The target is a CBS domain-containing protein from Cystobacterineae, and the sequence used here may represent only one domain of it.

Target sequence: MSLARFCRKTVAVIQPSQSVAEAAQALRDHHVGALVVVQEALRPVGMLTDRDIVTRVVAERKDPGALTVGEVMSPEPTTAHVDDSLDRTLFTLREQGVRRLPIVDEQGRVVGLVSLDDVLVLLSGELGQTAAAVRENQGP

The binder is a 63-residue minibinder with this starting sequence: GPRQFRIEVWDATDEDGNPVFEAAILEHNPRSGSELLGSRLGPFTAYTREEVEAIARAEIKNL

In silico complex, binder last:
């Protein structure tokens, strides 16, 4: 099973030179918990989450208008490829301790975003279908 | 306010290894400077920069 289903969502992106205040506005305006930080040709260079802003900026009493996204982001994010298996993607999410991965194409351009929640919802649906099939085939 | 779009163009290769230009349309948020990337917005491909930009501009008119 490929990650193509997770590439149908829009992805909110921002550049490393923009301020953390602008990133916070983007998170609010797009109703998302994470931004993919991109440069030319949609190349992912970082990830920035609402939790990162809370822990790295607000908790540290820093001015979000004076900090850039590049200064606060998690750089060089682990990515997934559209053709990666769901099992490999789940392993990567758990191994890296991240809730989200940018999905890239063969040229390394951002084409989507996958989250641990998306994978768990998908797997839970598959378990529900399997359980229903077991109950319906319990006999003799 | 009106929706704002930006076209980004870059060098690429087609399936046969020929040089091409690709473009994507990003919906720009002027308040935050952030952008939305979506499957409906490319990438588009053409053999010249002018041509791929024209394709992207034509698609913006349908948005």
């Amino acid at each position: 099973m490929s990650l193509a289903r997770f590439c149908r969502k829009t992805v909110a992106v921002i550049q490393p030179s923009q301020s953390v205040a602008e990133a916070a506005q983007a998170l609010r305006d797009h109703h998302v918990g994470a931004l993919v930080v991109v440069q030319e040709a949609l190349r992912p260079v970082g990830m920035l989450t609402d939790r990162d802003i809370v822990t790295r900026v607000v908790a540290e009493r820093k001015d979000p208008g004076a900090l850039t996204v590049g200064e606060v982001m998690s750089p060089e994010p682990t990515t997934a490829h559209v053709d990666d298996s769901l099992d490999r993607t789940l392993f990567t999410l758990r191994e890296q301790g991240v809730r989200r991965l940018p999905i890239v194409d063969e040229q390394g351009r951002v084409v989507g975003l996958v989250s641990l929640d998306d994978v768990l919802v998908l797997l839970s649906g598959e378990l529900g279908q399997t359980a229903a099939a077991v109950r319906e085939n319990q006999g003799p | 306010g009106p929706r704002q779009f930006r076209i980004e163009v870059w060098d690429a290769t087609d399936e046969d290894g020929n040089p091409v230009f690709e473009a994507a349309i990003l919906e720009h948020n002027p308040r935050s400077g952030s952008e939305l990337l979506g499957s409906r917005l490319g990438p588009f491909t053409a053999y010249t920069r002018e041509e791929v930009e024209a394709i992207a501009r034509a698609e913006i008119k349908n948005l």

The site combines an exposed strand (Thr10 to Val13), a helical face that includes Gln25, Ala26, Arg28, Asp29 and His30, and a largely nonpolar patch around Ala41, Leu42 and Val110, bordered by Arg109. Every structure and outcome described here comes from computation, and no binding has been measured.

At the start, the binder's third strand pairs with the target's strand, Glu35 and Leu37 making backbone hydrogen bonds to target Val13 and Val11. Binder Ser32 and Gly33 form backbone hydrogen bonds with target Gln18, while binder Trp10, Leu26 and Leu37 rest on target Leu42. Each trial is compared with the best design so far.

The first trial puts histidine in place of Arg31, tryptophan in place of Glu35 and threonine in place of Gly38. The variant scores below the starting design, which is kept. Removing Arg31 might have eased repulsion from target Arg28, but no reliable bound arrangement emerges. The larger side chains at 35 and 38 may disturb the strand pairing, although the replacements cannot be judged separately.

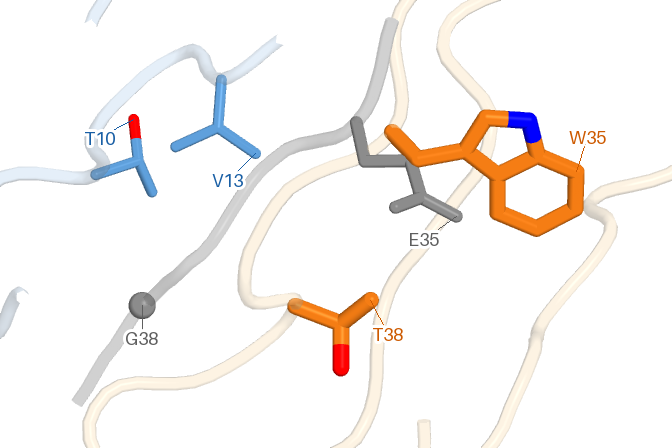
Tryptophan in place of Glu35 and threonine in place of Gly38, laid onto the earlier design's pose near target Thr10 and Val13, with old side chains gray, new ones orange and target residues blue. Here and below, any dashes link polar atoms that lie close in one sampled model; the text goes by what most predictions agree on, which may be fewer bonds.

With tyrosine in place of Leu37, the binder is predicted to bind better, and the replacement is carried forward. Tyrosine keeps the backbone bond to target Val11 and the packing against Leu42, but gives up Val110, and binder Trp10 and Leu26 lose their packing on Leu42. The contact changes are thus losses and do not explain the gain. Possibly the aromatic ring, which is well suited to strands, covers Leu42 effectively by itself.

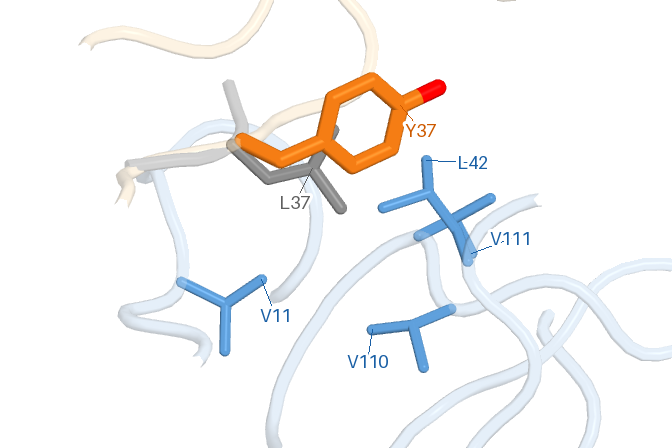
Tyrosine in place of Leu37, with target Val11, Leu42, Val110 and Val111.

Isoleucine in place of Pro43 is computed to be favorable and joins Tyr37 in the best design so far. The loop proline had no consistent contact, whereas isoleucine lies against target Arg109, whose long aliphatic stem offers a surface for a nonpolar group. Binder Trp10 leaves that arginine. Meanwhile, binder Ser39 gains hydrogen bonds to the backbones of target Lys9 and Val111 and packs against the latter, which suggests that removing the rigid proline lets the loop settle onto the target.

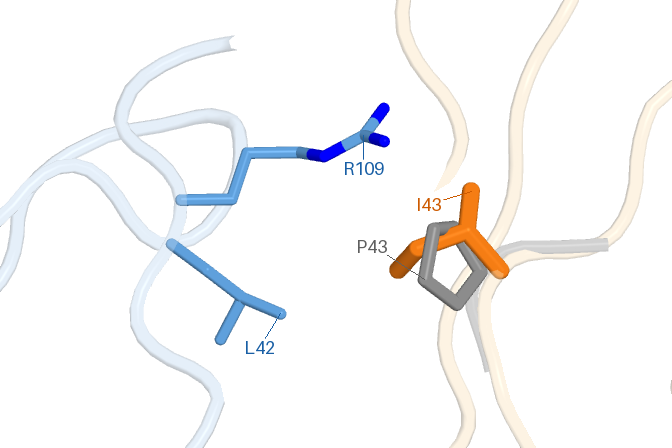
Isoleucine in place of Pro43, with target Leu42 and Arg109.

The next trial, arginine in place of Gly33, scores far below the best design so far and is dropped. Glycine made a backbone hydrogen bond with target Gln18, and with arginine the complex can no longer be modelled with confidence. A long side chain may be hard to accommodate here in this particular sequence.

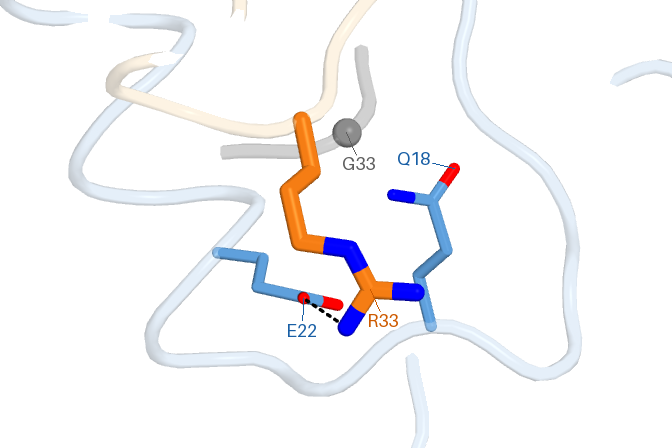
Arginine in place of Gly33, with target Gln18 and Glu22.

Aspartate in place of Glu35 is predicted to bind much more weakly, so glutamate stays. Both residues make the same backbone bond to target Val13 and carry the same charge, leaving the contacts with no explanation to offer. Aspartate is generally less comfortable in a strand, which might matter in this setting.

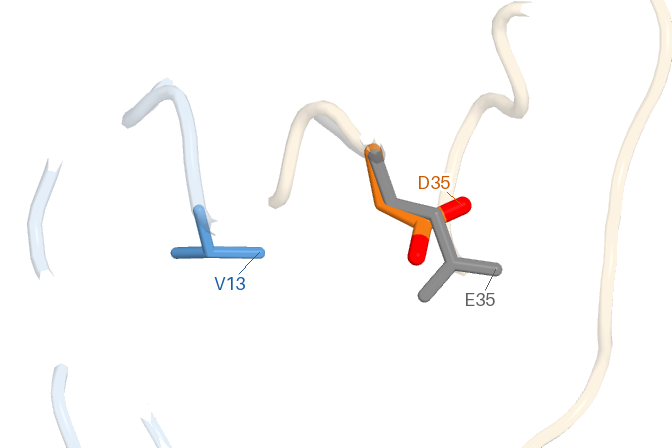
Aspartate in place of Glu35, with target Val13.

Phenylalanine in place of Leu26, threonine in place of Ser32 and lysine in place of Tyr37 are together computed to be strongly unfavorable, and none is kept. The binder has no dependable placement. Lysine would bring a charge to target Leu42, threonine could crowd the spot where serine meets target Gln18, Gln25 and Ala26, and phenylalanine adds bulk where leucine only grazed Val13 and Leu42. Any of these could be responsible.

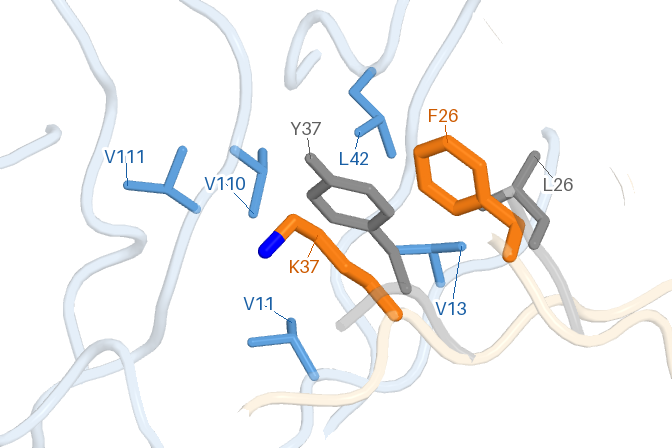
Lysine in place of Tyr37 and phenylalanine in place of Leu26, with target Val11, Val13, Leu42, Val110 and Val111.

Leucine in place of Tyr37 restores the starting residue, and the design is predicted to bind far worse. Tyrosine is retained. Where it paired with target Val11 and covered Leu42, leucine now yields no trustworthy complex. Since leucine did support an interface at the start, the preference for tyrosine appears stronger once Ile43 is present.

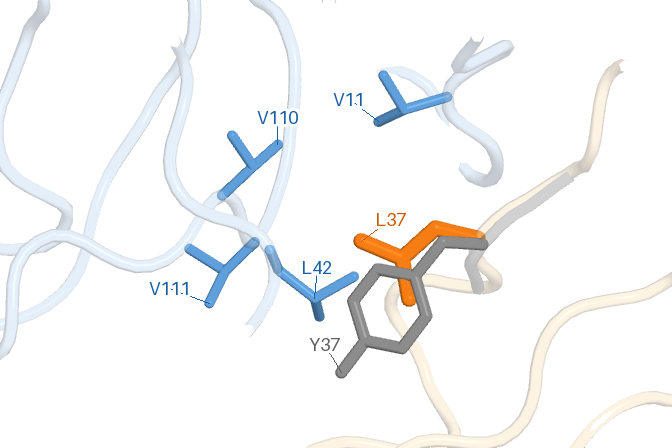
Leucine in place of Tyr37, with target Val11, Leu42, Val110 and Val111.

A variant with phenylalanine in place of Glu8 scores far below the best design so far and is set aside. Glutamate formed a hydrogen bond to the backbone of target Ala41, which the ring cannot make, and phenylalanine finds no lasting contact of its own. Binder Trp10 regains target Leu42, but binder Ser32 loses its bond to Gln18 and its packing on Ala26. The loss of a polar anchor seems to shift the binder enough to loosen a distant part of the interface.

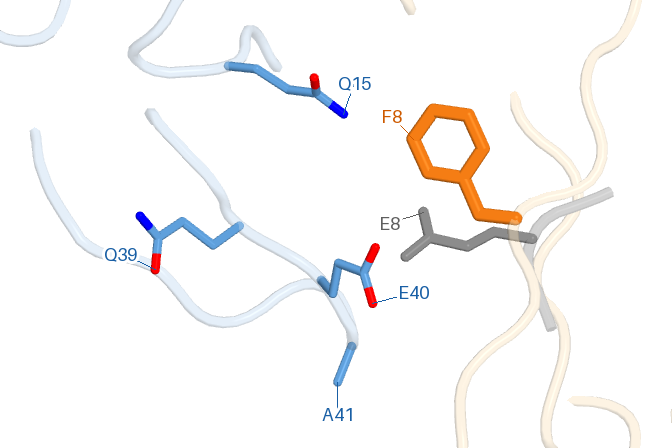
Phenylalanine in place of Glu8, with target Gln15, Gln39, Glu40 and Ala41.

The following trial combines alanine in place of Leu26, histidine in place of Arg31 and valine in place of Ile43. Predicted binding is much worse, and all are discarded. The binder's position on the target becomes uncertain. Arg31, though close to target Arg28, forms a salt bridge with target Asp29 in the best design so far, and a mostly neutral histidine would be a poor substitute. The smaller residues at 26 and 43 also remove nonpolar surface, at 43 against target Arg109, so the cause is unresolved.

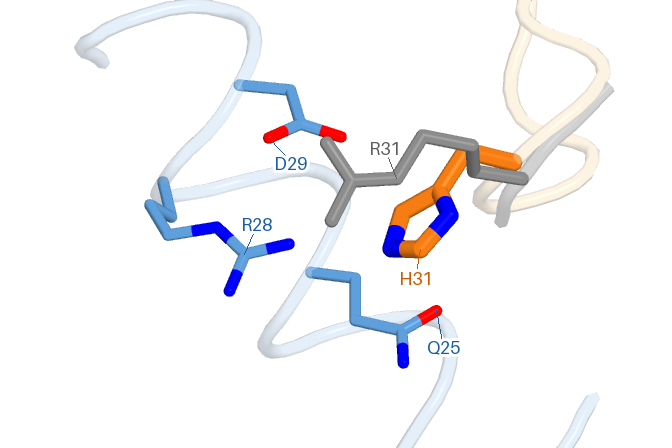
Histidine in place of Arg31, with target Gln25, Arg28 and Asp29.

Valine in place of Ala24, phenylalanine in place of Glu35 and proline in place of Tyr37 also score far below the best design so far, which stands. No credible complex is obtained. Ala24 only brushed target Leu42, but the other positions pair with target Val13 and Val11. Proline lacks an amide hydrogen and fits poorly within a strand, making it a plausible cause, though it is not tested alone.

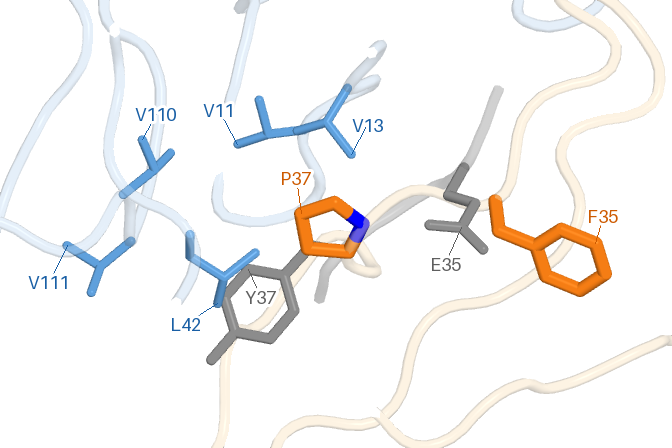
Proline in place of Tyr37 and phenylalanine in place of Glu35, laid onto the earlier design's pose with target Val11, Val13, Leu42, Val110 and Val111.

With arginine in place of Gly33, aspartate in place of Glu35 and asparagine in place of Gly38, the binder is predicted to bind much more tightly, and all three are carried forward. Their contacts are essentially unchanged: position 33 keeps its backbone bond with target Gln18, position 35 pairs with Val13, and position 38 lightly meets Lys9 and Thr10. The contacts therefore do not account for the result. Arg33 and Asp35 were each strongly unfavorable alone, so their effects depend on context. Their opposite charges may compensate on the same face of the strand, or asparagine may steady the strand's end, but the credit belongs to the combination.

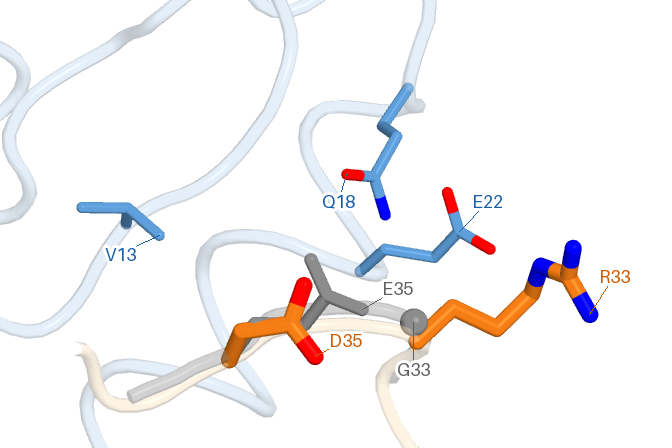
Aspartate in place of Glu35 and arginine in place of Gly33, with target Val13, Gln18 and Glu22.

Valine in place of Leu36 leaves predicted binding about the same, and leucine is kept. The shorter side chain still sits against target Ala12 and His30. It loses Thr10, which binder Asn38 now packs against, perhaps making up the difference.

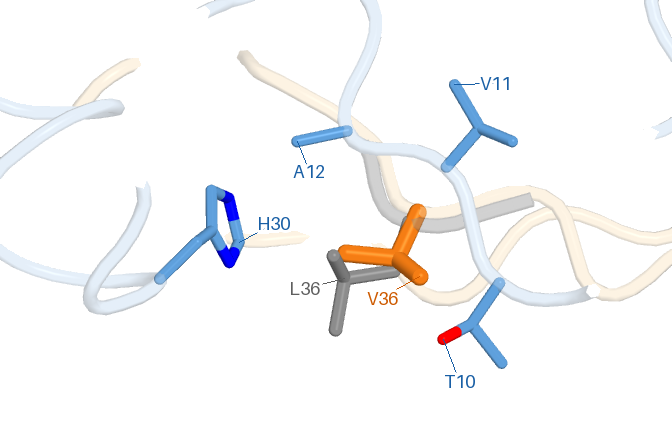
Valine in place of Leu36, with target Thr10, Val11, Ala12 and His30.

Arginine in place of Glu22, glutamate in place of Arg33 and isoleucine in place of Tyr37 are computed to be highly unfavorable as a set and are not adopted. The charge reversal at binder position 22 trades the salt bridge with target Arg109 for a hydrogen bond to Gln107, and binder Ser39 loses its bond to the backbone of target Lys9. Glu33 keeps the Gln18 bond but brings negative charge near binder Asp35 and target Glu22. Ile37 reaches target Val13 and Val110 as well as Leu42, and binder Trp10 and Leu26 regain packing on Arg109 and Leu42, respectively. The added packing apparently cannot offset the other changes.

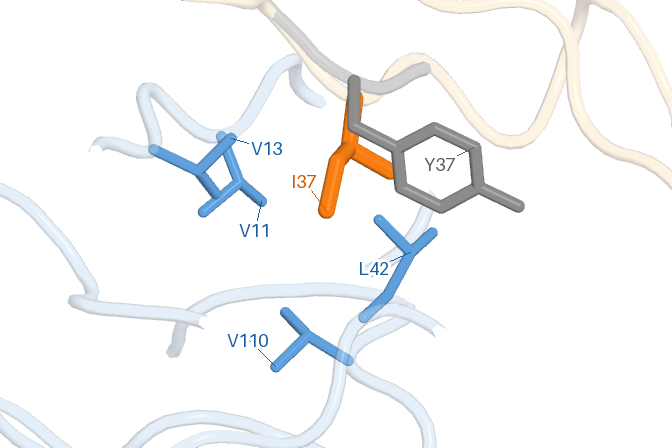
Isoleucine in place of Tyr37, with target Val11, Val13, Leu42 and Val110.

A design with histidine in place of Asn62 scores level with the best design so far, so asparagine remains. This position lies in the binder's helix, where neither residue keeps up any contact with the target, consistent with the lack of effect.

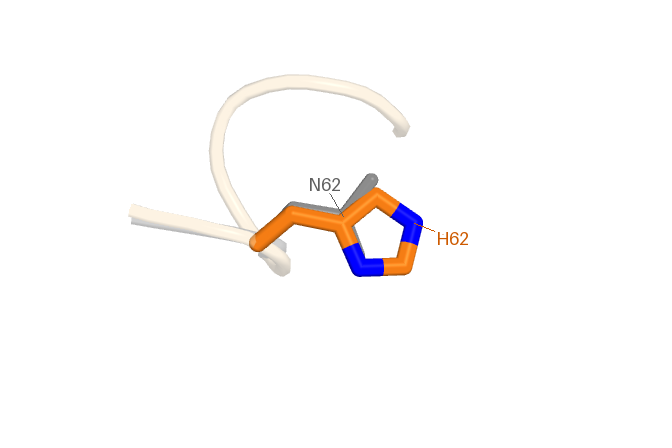
Histidine in place of Asn62, with no target residue close enough to be drawn.

Histidine in place of Asp11, phenylalanine in place of Asn29 and asparagine in place of Arg31 make little difference to predicted binding and are not retained. Position 11 stays clear of the target. Phe29 exchanges a hydrogen bond to target Asp29 for packing on His30, while Asn31 removes the positive charge beside target Arg28 and only skims Gln25. Gains and losses may cancel, or this edge may simply be tolerant.

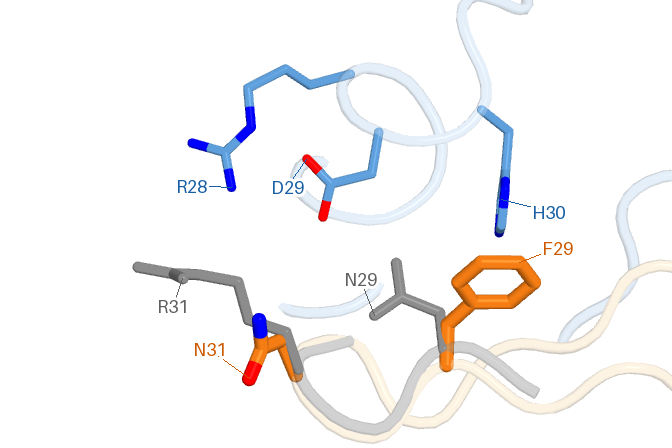
Asparagine in place of Arg31 and phenylalanine in place of Asn29, with target Arg28, Asp29 and His30.

Serine in place of Asn38 is predicted to bind worse, and asparagine stays. Both make only glancing contact with target Lys9 and Thr10, so the interface does not reveal why. Asparagine may better support the backbone shape leading into the Ser39 loop. The trial shows that position 38 matters, without establishing how much of the earlier combined gain it supplied.

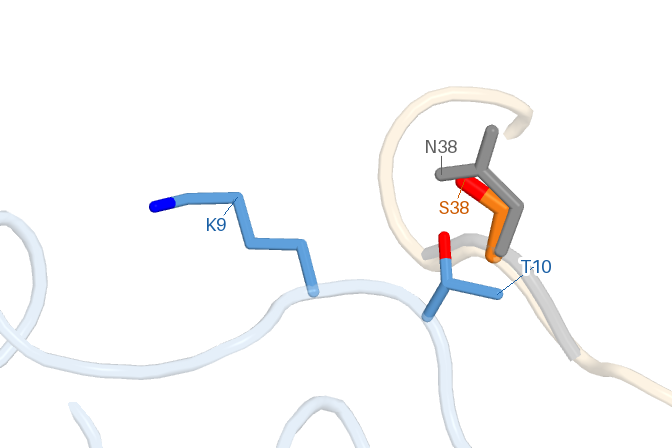
Serine in place of Asn38, with target Lys9 and Thr10.

The best design overall carries Arg33, Asp35, Tyr37, Asn38 and Ile43. It scores far above the starting design, and its interface is modelled with confidence.

Final sequence: GPRQFRIEVWDATDEDGNPVFEAAILEHNPRSRSDLYNSRLGIFTAYTREEVEAIARAEIKNL

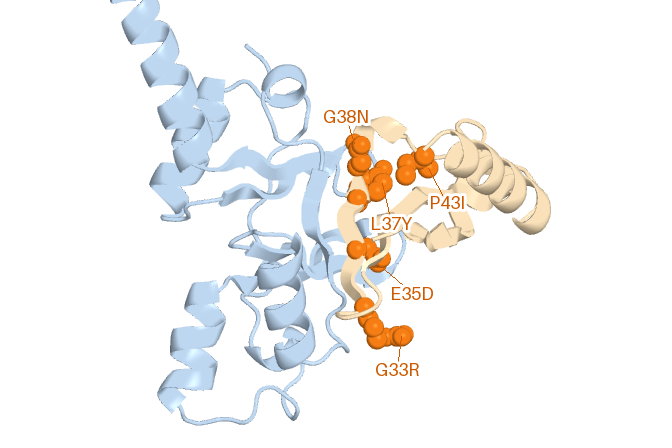
The whole final complex, with the target pale blue, the binder pale orange and side chains that differ from the start shown as orange spheres.

For this target, the predictions favor a binder strand that pairs through positions 35 and 37 with target Val13 and Val11, extended by Ser39 bonding to Lys9 and Val111. On the helical side, binder Ser32 and Arg33 hold target Gln18, and Ser34 bonds to His30. The preferred side chains are tyrosine at 37 over target Leu42, isoleucine at 43 against Arg109, and leucine or valine at 36 against Ala12 and His30. Arg33, Asp35 and Asn38 are best treated as a set. An acidic residue at binder position 22 complements target Arg109, although its contribution is never isolated, while positions 11, 29, 31 and 62 tolerate some change.

The predictions weigh against leucine at 37, serine at 38, phenylalanine at 8, and Arg33 or Asp35 introduced alone. With less certainty, since they appear only in combinations, they also disfavor proline or lysine at 37, large aromatics at 35, and charge reversals at 22 and 33, even when accompanied by more nonpolar packing.